Student: How does an antibody grip a surface that mixes greasy side chains, acidic groups and strand backbone that needs hydrogen-bond partners? That is the problem at this site on a DUF6941 family protein from Brevibacterium.

The target is: MAELDYAYLADYATVSEGKITAVGASFTHMFTPSLPSQSNFSIAGRIRVMEQENPPEISIDVRAEKSQQHMEINGQIHPSPASIVYDGKVGILFTLEVSMEMKHAELVTVDISLGGEKQRRLAFELTTQPREAEAN

The starting antibody Fv is: VH: EVQLVESGAEVKKPGASVKVSCKASGYTVTYDYFTWVRQAPGQGLEWMGWIYPKSGDTNYAQRLQGRVTMTTDTSTSTAYMELRSLRSDDTAVYYCARQIPIEGSINLSAFDPWGQGTLVTVSS VL: DIQMTQSPSSLSASVGDRVTITCRASQSVSRYLNWYQQKPGKAPKLLISAASRLQSGVPSRFSGSGSGTDFTLTISSLQPDDFATYYCQQGIFERTTFGQGTKLEIK

The predicted pose of the binder on its target:
């Protein structure tokens, strides 16, 4: 069965020659000096499928409820020519670049599903103040 | 070298059907989508649908649902598009193309290469 | 389905001119937009993928930009070989769509 090996947020991520290049990877906090603002980020990850298996449909659902923003992408991804088999499976890399208008400071969620089954929730907090200042 | 070669031009009457073939060479057809795009004389490109050869899954443009059937024969590396109940406004050049995913992208697919196009003329 | 609207529908320009063609999507396609060039009597040819990625062999005078709903194709210094019709295409959704085309004529 297909499985989600890992996924993370990044300021930027792309796939080239079977590798993810990511900048500012694995964040859970984003600061903006003012609202409304345009938030740009990427989702990156890897799924593993049996070598002879069709990749399942991947779904990525990005939500900012207070800002009334929702982006949902469903589709197929395929192995890179540079992919190799290990432990009976092949890894398929993916990235999705997201650009979203934020009207409020809020938690943004990213749900990743394979074959209709939810695998992972990523999230980050968008704020207009440094995190230490908010804690005071 | 990756190539797509389409069947020859056809002249049809309204109400007939047409089946265009697209033979692929230079790659393994099982894992790449075939897409079909048509272009009426002097007009823009109209996407018709795709077929995924490994599963036989298809997705057709809404305007063509019920009139189009896409199939493949992986043993001959050939895709087929059949359009039924032809009308004069179906006169167009019909292109096949390999739809390949851009590495790492979900759904983001380029059409490359394209077949040479098949002119289908529908007239009474 | 996503509507893709190109502007202008046609234009005439001189060799050496800077030319800009725009494409607007009816809803966000992020940066997942492709550009094609089609010369008379020929099949379309992919120029740019993912809004800005030039395909191999495409002259550097071509560039693309944009994200979300608004995209541009720019030719920095028009050459005689650039006479063609240009199409944008969104590819992020299962049912892909093309813009209506922009015909570029050289004076």

Tutor: Both the structures and each change's effect on binding are computed, not measured. HC and LC mark the antibody's heavy and light chains, each numbered sequentially; residues without a chain label are the target's.

Student: The first trial is HC Tyr52Asp + LC Arg53Lys. The old residues graze Asn54 and Thr14, respectively.

Tutor: Predicted binding is weaker. Neither new residue holds a contact, the antibody shifts, and hydrogen bonds to Asn54 and Ser80 disappear. These peripheral positions may help seat it.

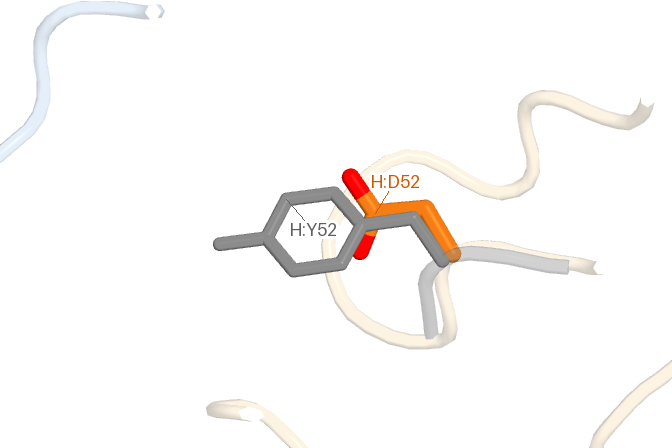
HC Tyr52Asp, with the old binder overlaid on the new pose, old side chain gray and new orange; target residues, blue in other close-ups, are too distant to appear. Here and below, any dashes link polar atoms that lie close in one sampled model; a bond that most other predictions lack is treated as absent in the text.

Student: What about HC Glu103Asn + HC Asn107Tyr + LC Ser30Gly? The originals all hydrogen-bond to target backbone: the glutamate at Glu17 and Gly18, the asparagine at Asn74 and Gln76, the serine at Glu97.

Tutor: The modelled interaction gets much weaker. No reliable docking emerges, so blaming lost backbone bonds is only an inference.

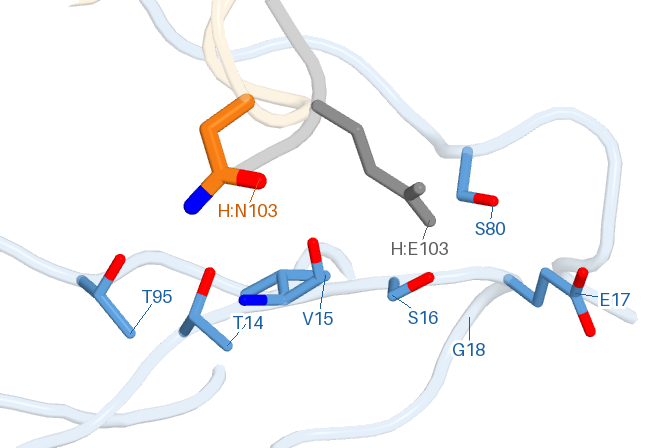
HC Glu103Asn, overlaid on the earlier pose, near target Val15, Glu17 and Gly18.

Student: And HC Gly104Ser + LC Ser30Ile? The glycine pairs backbone to backbone with Thr95, and the serine bonds to Glu97.

Tutor: Predicted binding is far weaker, with no dependable pose. Either position may lack room for the larger residue.

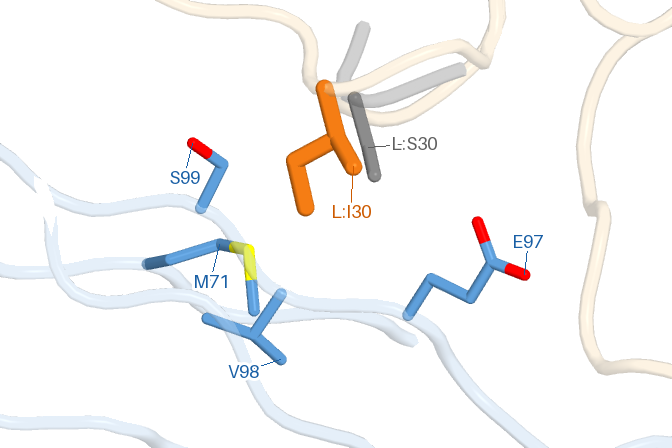
LC Ser30Ile near target Met71, Glu97 and Ser99.

Student: LC Ser30Leu + LC Arg53Phe changes that same serine and the arginine grazing Thr14.

Tutor: This gives much weaker predicted binding and an uncertain placement. Neither hydrophobic side chain can hydrogen-bond, which may matter.

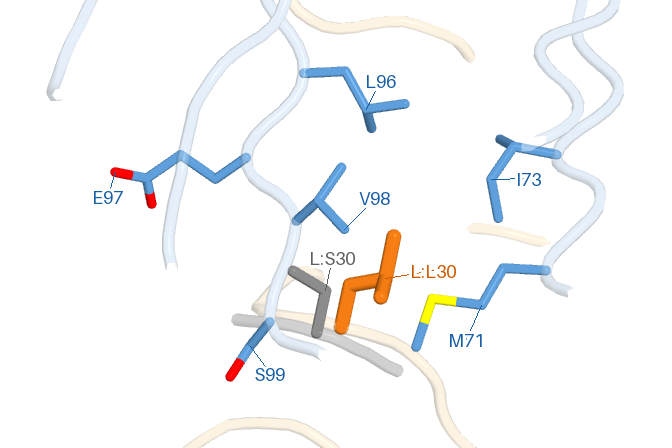
LC Ser30Leu near target Met71, Ile73 and Glu97.

Student: How does HC Tyr33Ser + HC Asn107Lys fare? The tyrosine rests against His78, and the asparagine holds the backbone of Asn74 and Gln76.

Tutor: The modelled interaction becomes far weaker, and no trustworthy pose remains. Plausibly serine is too small to replace the ring, or lysine too long to fit along the strand.

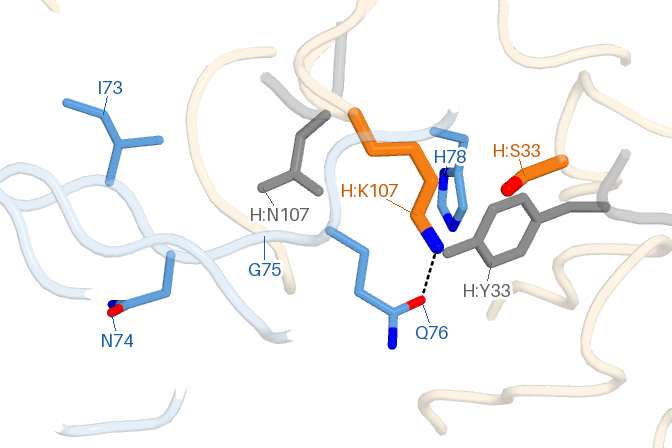
HC Asn107Lys + HC Tyr33Ser near target Asn74, Gln76 and His78.

Student: HC Pro101Tyr + HC Gly104Leu replaces a proline touching His78 and the glycine paired with Thr95.

Tutor: Predicted binding is much weaker, without a credible docking. Proline and glycine have unusual backbone preferences, so these replacements may distort the CDR-H3 loop.

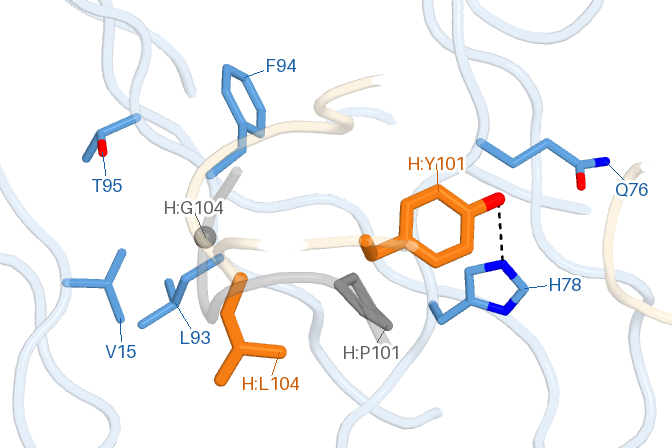
HC Gly104Leu + HC Pro101Tyr near target His78, Phe94 and Thr95.

Student: What of LC Ser30Val + LC Ile92Ser? The serine bonds to Glu97, and the isoleucine leans on Ile73.

Tutor: Predicted binding is about unchanged, so the starting design remains the current lead. Both positions lose contact, but the antibody shifts: HC Tyr31 reaches Glu51 and Pro79, and HC Tyr33 hydrogen-bonds to His78. Those gains may offset the losses.

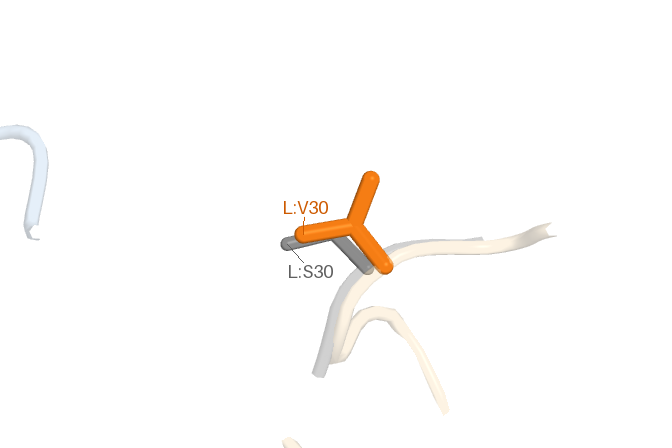
LC Ser30Val, with the old binder overlaid on the new pose and no target residue near enough to draw.

Student: Next is LC Arg31Thr + LC Ile92Phe. The arginine forms a salt bridge with Glu97, while the isoleucine touches Ile73.

Tutor: The modelled interaction gets much stronger, making this the current lead. Phenylalanine spreads across Met71, Glu72 and Ile73, and LC Tyr32 also reaches Ile73. Threonine rests against Glu97 without a salt bridge. Broader hydrophobic burial is a likely reason, though this trial cannot separate the replacements.

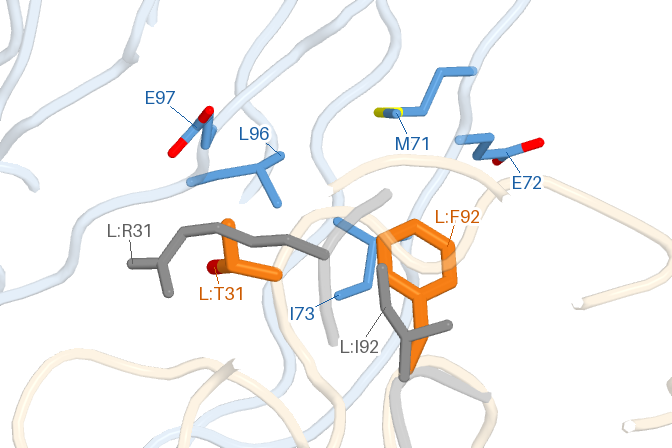
LC Ile92Phe + LC Arg31Thr near target Met71, Ile73 and Glu97.

Student: From there, LC Ser30Gly + LC Tyr32Phe? The serine bonds to Glu97; the tyrosine covers Ile73 and Leu96 and bonds to Thr95's backbone.

Tutor: Predicted binding is far weaker. Neither position keeps a stable contact, and LC Thr31 leaves Glu97. Each replacement removes a hydroxyl, suggesting that polar groups help anchor this loop.

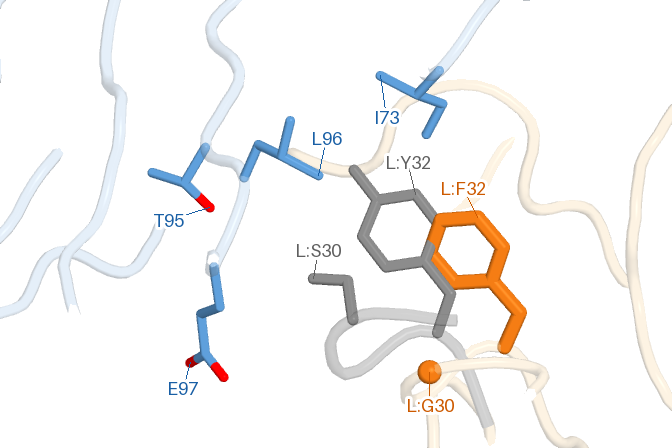
LC Tyr32Phe + LC Ser30Gly near target Ile73, Thr95 and Glu97.

Student: And LC Ser30Arg + LC Arg53Met? Beforehand, the serine holds Glu97's backbone and the arginine brushes Thr14 and Val15.

Tutor: The result is a much weaker modelled interaction. The new arginine makes a salt bridge with Glu97 and bonds to Val98's backbone, but methionine finds no lasting partner and the antibody docks differently. The new arrangement presumably fits less well overall.

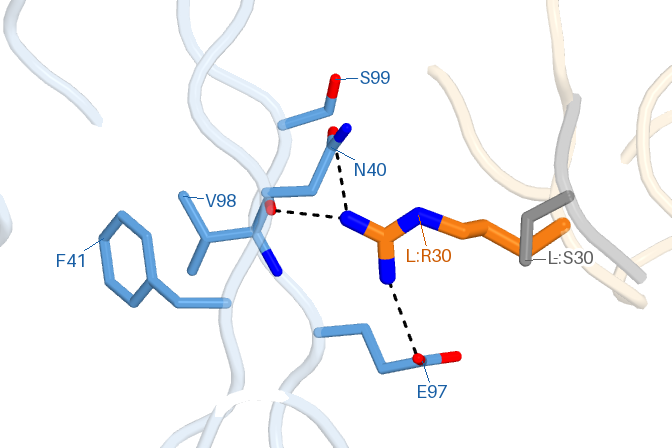
LC Ser30Arg, with the old binder overlaid on the new pose, near target Glu97, Val98 and Ser99.

Student: LC Phe92Tyr + LC Glu94Tyr alters the ring spanning Met71 to Ile73 and a glutamate near the similarly charged Glu57.

Tutor: Predicted binding comes out far weaker. LC Tyr92 leaves Glu72 and bonds to Glu97's backbone, while LC Tyr94 lies against Asn74 and Gly75. HC contacts with Gln52, Pro55 and Gln76 are lost, which may outweigh relieving the repulsion.

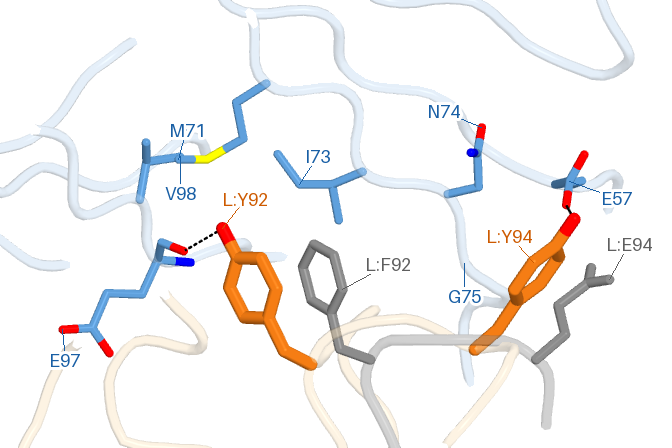
LC Phe92Tyr + LC Glu94Tyr near target Glu57, Ile73, Asn74 and Glu97.

Student: What about HC Glu103His + LC Tyr32Val? The glutamate touches Val15 and bonds to Glu17 and Gly18; the tyrosine meets Ile73, Thr95 and Leu96.

Tutor: The modelled interaction gets much weaker. Histidine only skims the target, valine meets Glu97 instead, and the pose moves. Valine may be too short to cover the hydrophobic patch.

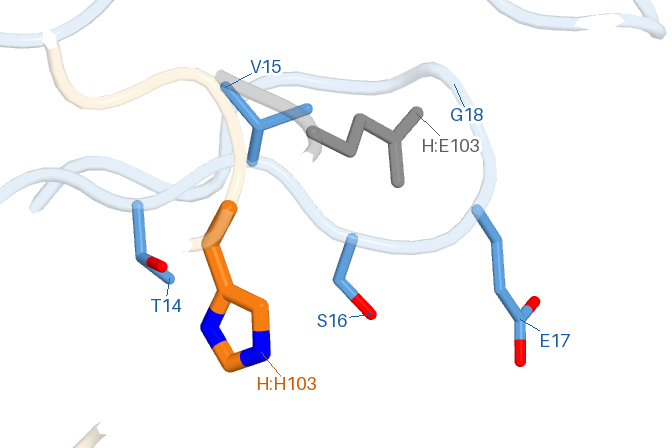
HC Glu103His near target Thr14, Val15 and Glu17.

Student: Then HC Pro101Gln + HC Glu103Tyr + LC Glu94His? The originals sit by His78, Val15 and Glu57, respectively.

Tutor: Predicted binding is far weaker. Glutamine loses His78, tyrosine turns to Ser80 and Pro81, and histidine lies along Asn74 to Gln76. The antibody shifts, perhaps because CDR-H3 changes shape.

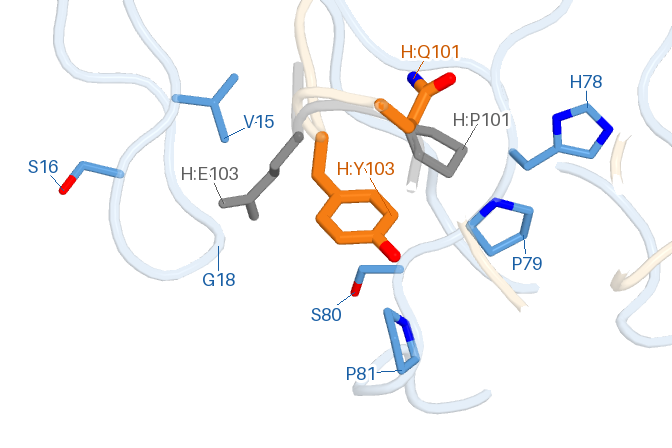
HC Glu103Tyr + HC Pro101Gln near target His78, Ser80 and Pro81.

Student: Consider HC Glu103Pro + HC Ala110Ile + LC Ser28Asn. The glutamate bonds to Glu17 and Gly18, the alanine has no stable contact, and the serine grazes Met71.

Tutor: Predicted binding is stronger, and this becomes the current lead. Asparagine rests on Met71 and bonds to Ser99's backbone. Proline merely brushes Val15, but might stiffen the loop. Isoleucine has no steady partner on the target, so contacts cannot explain any part it plays.

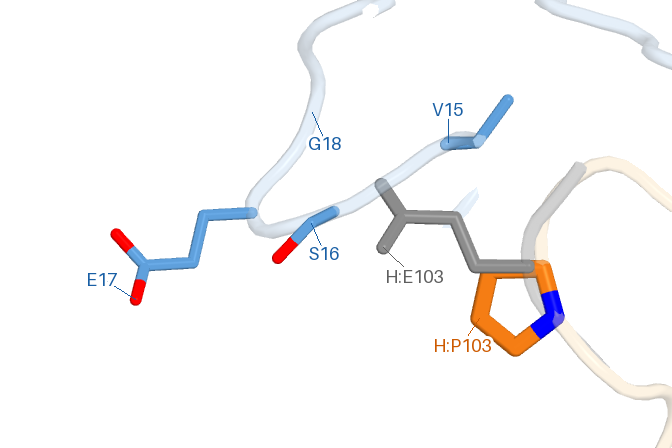
HC Glu103Pro near target Val15, Glu17 and Gly18.

Student: LC Asn28Phe + LC Thr31Asn replaces that asparagine at Met71 and Ser99, along with the threonine against Glu97.

Tutor: The modelled interaction gets stronger, so both replacements join the current lead. Phenylalanine covers Met71, Val98 and Ser99, and LC Asn31 hydrogen-bonds to Glu97. A ring on nonpolar surface and an amide beside an acid could both contribute.

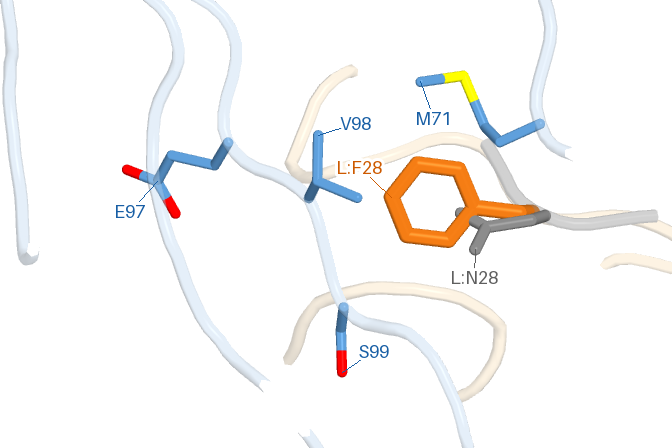
LC Asn28Phe near target Met71, Val98 and Ser99.

Student: And HC Pro103Glu + LC Phe28Ser + LC Phe92Ile? The proline now touches Ser80, and both rings contact Met71.

Tutor: Predicted binding is much weaker. Glutamate regains its bonds to Glu17 and Gly18, but serine hardly reaches Met71 and isoleucine keeps only Ile73. The restored bonds apparently cannot repay the lost aromatic coverage.

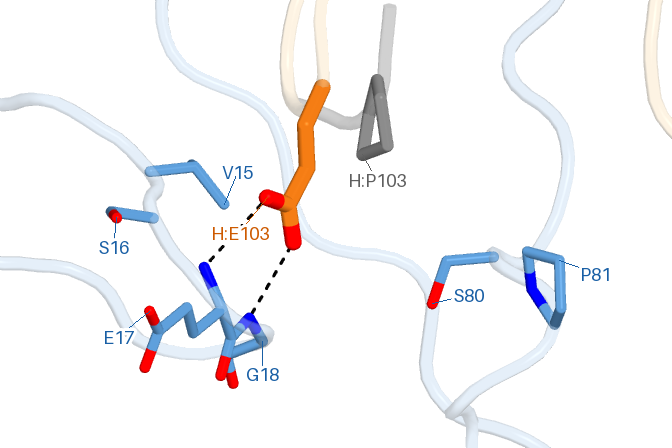
HC Pro103Glu near target Glu17, Gly18 and Ser80.

Student: What happens with LC Phe28Ser + LC Asn31Arg? The ring covers Met71, Val98 and Ser99, and the asparagine bonds to Glu97.

Tutor: The modelled interaction gets weaker. Serine bonds to Ser99's backbone and arginine restores the Glu97 salt bridge, while HC contacts around His78 rearrange. Polar contacts compete with water, so they may be worth less than the ring's packing.

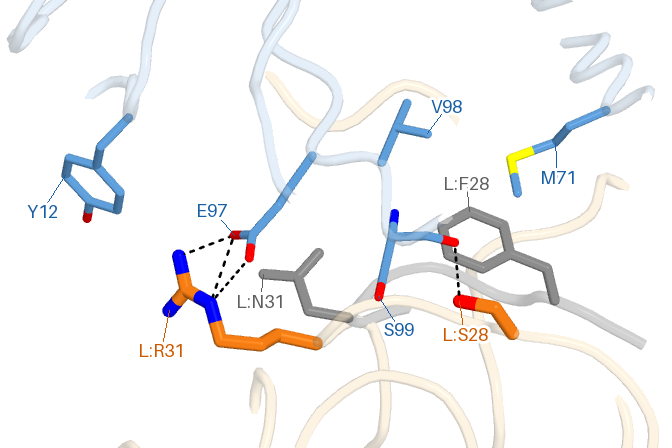
LC Phe28Ser + LC Asn31Arg near target Met71, Glu97 and Ser99.

Student: Which design is best overall?

Tutor: The one carrying HC Glu103Pro + HC Ala110Ile + LC Ser28Phe + LC Arg31Asn + LC Ile92Phe, with far stronger predicted binding than the start.

Its sequence is: VH: EVQLVESGAEVKKPGASVKVSCKASGYTVTYDYFTWVRQAPGQGLEWMGWIYPKSGDTNYAQRLQGRVTMTTDTSTSTAYMELRSLRSDDTAVYYCARQIPIPGSINLSIFDPWGQGTLVTVSS VL: DIQMTQSPSSLSASVGDRVTITCRASQFVSNYLNWYQQKPGKAPKLLISAASRLQSGVPSRFSGSGSGTDFTLTISSLQPDDFATYYCQQGFFERTTFGQGTKLEIK

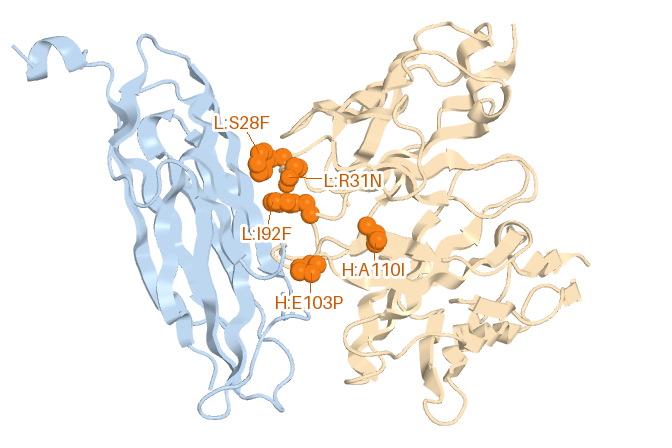
The final complex, with the target pale blue, the binder pale orange and side chains differing from the start as orange spheres.

Student: So what does this target want?

Tutor: The predictions favor aromatic cover over its hydrophobic strands: LC Phe28 and LC Phe92 around Met71, and LC Tyr32 over Ile73 and Leu96. Beside Glu97 they favor small polar residues, LC Ser30 and LC Asn31.

They also favor keeping HC Gly104 and HC Asn107 bonded to strand backbone, with HC Tyr33 and HC Pro101 against His78. HC Ile106, never varied, nestles among Ile58, Ile60, Ile73 and Ile77, while HC position 103 accepts proline despite losing hydrogen bonds.

Because replacements come in groups, individual assignments remain inferences. Still, the predictions argue against enlarging HC Gly104, putting long side chains at LC position 30, or trading aromatic packing for a salt bridge.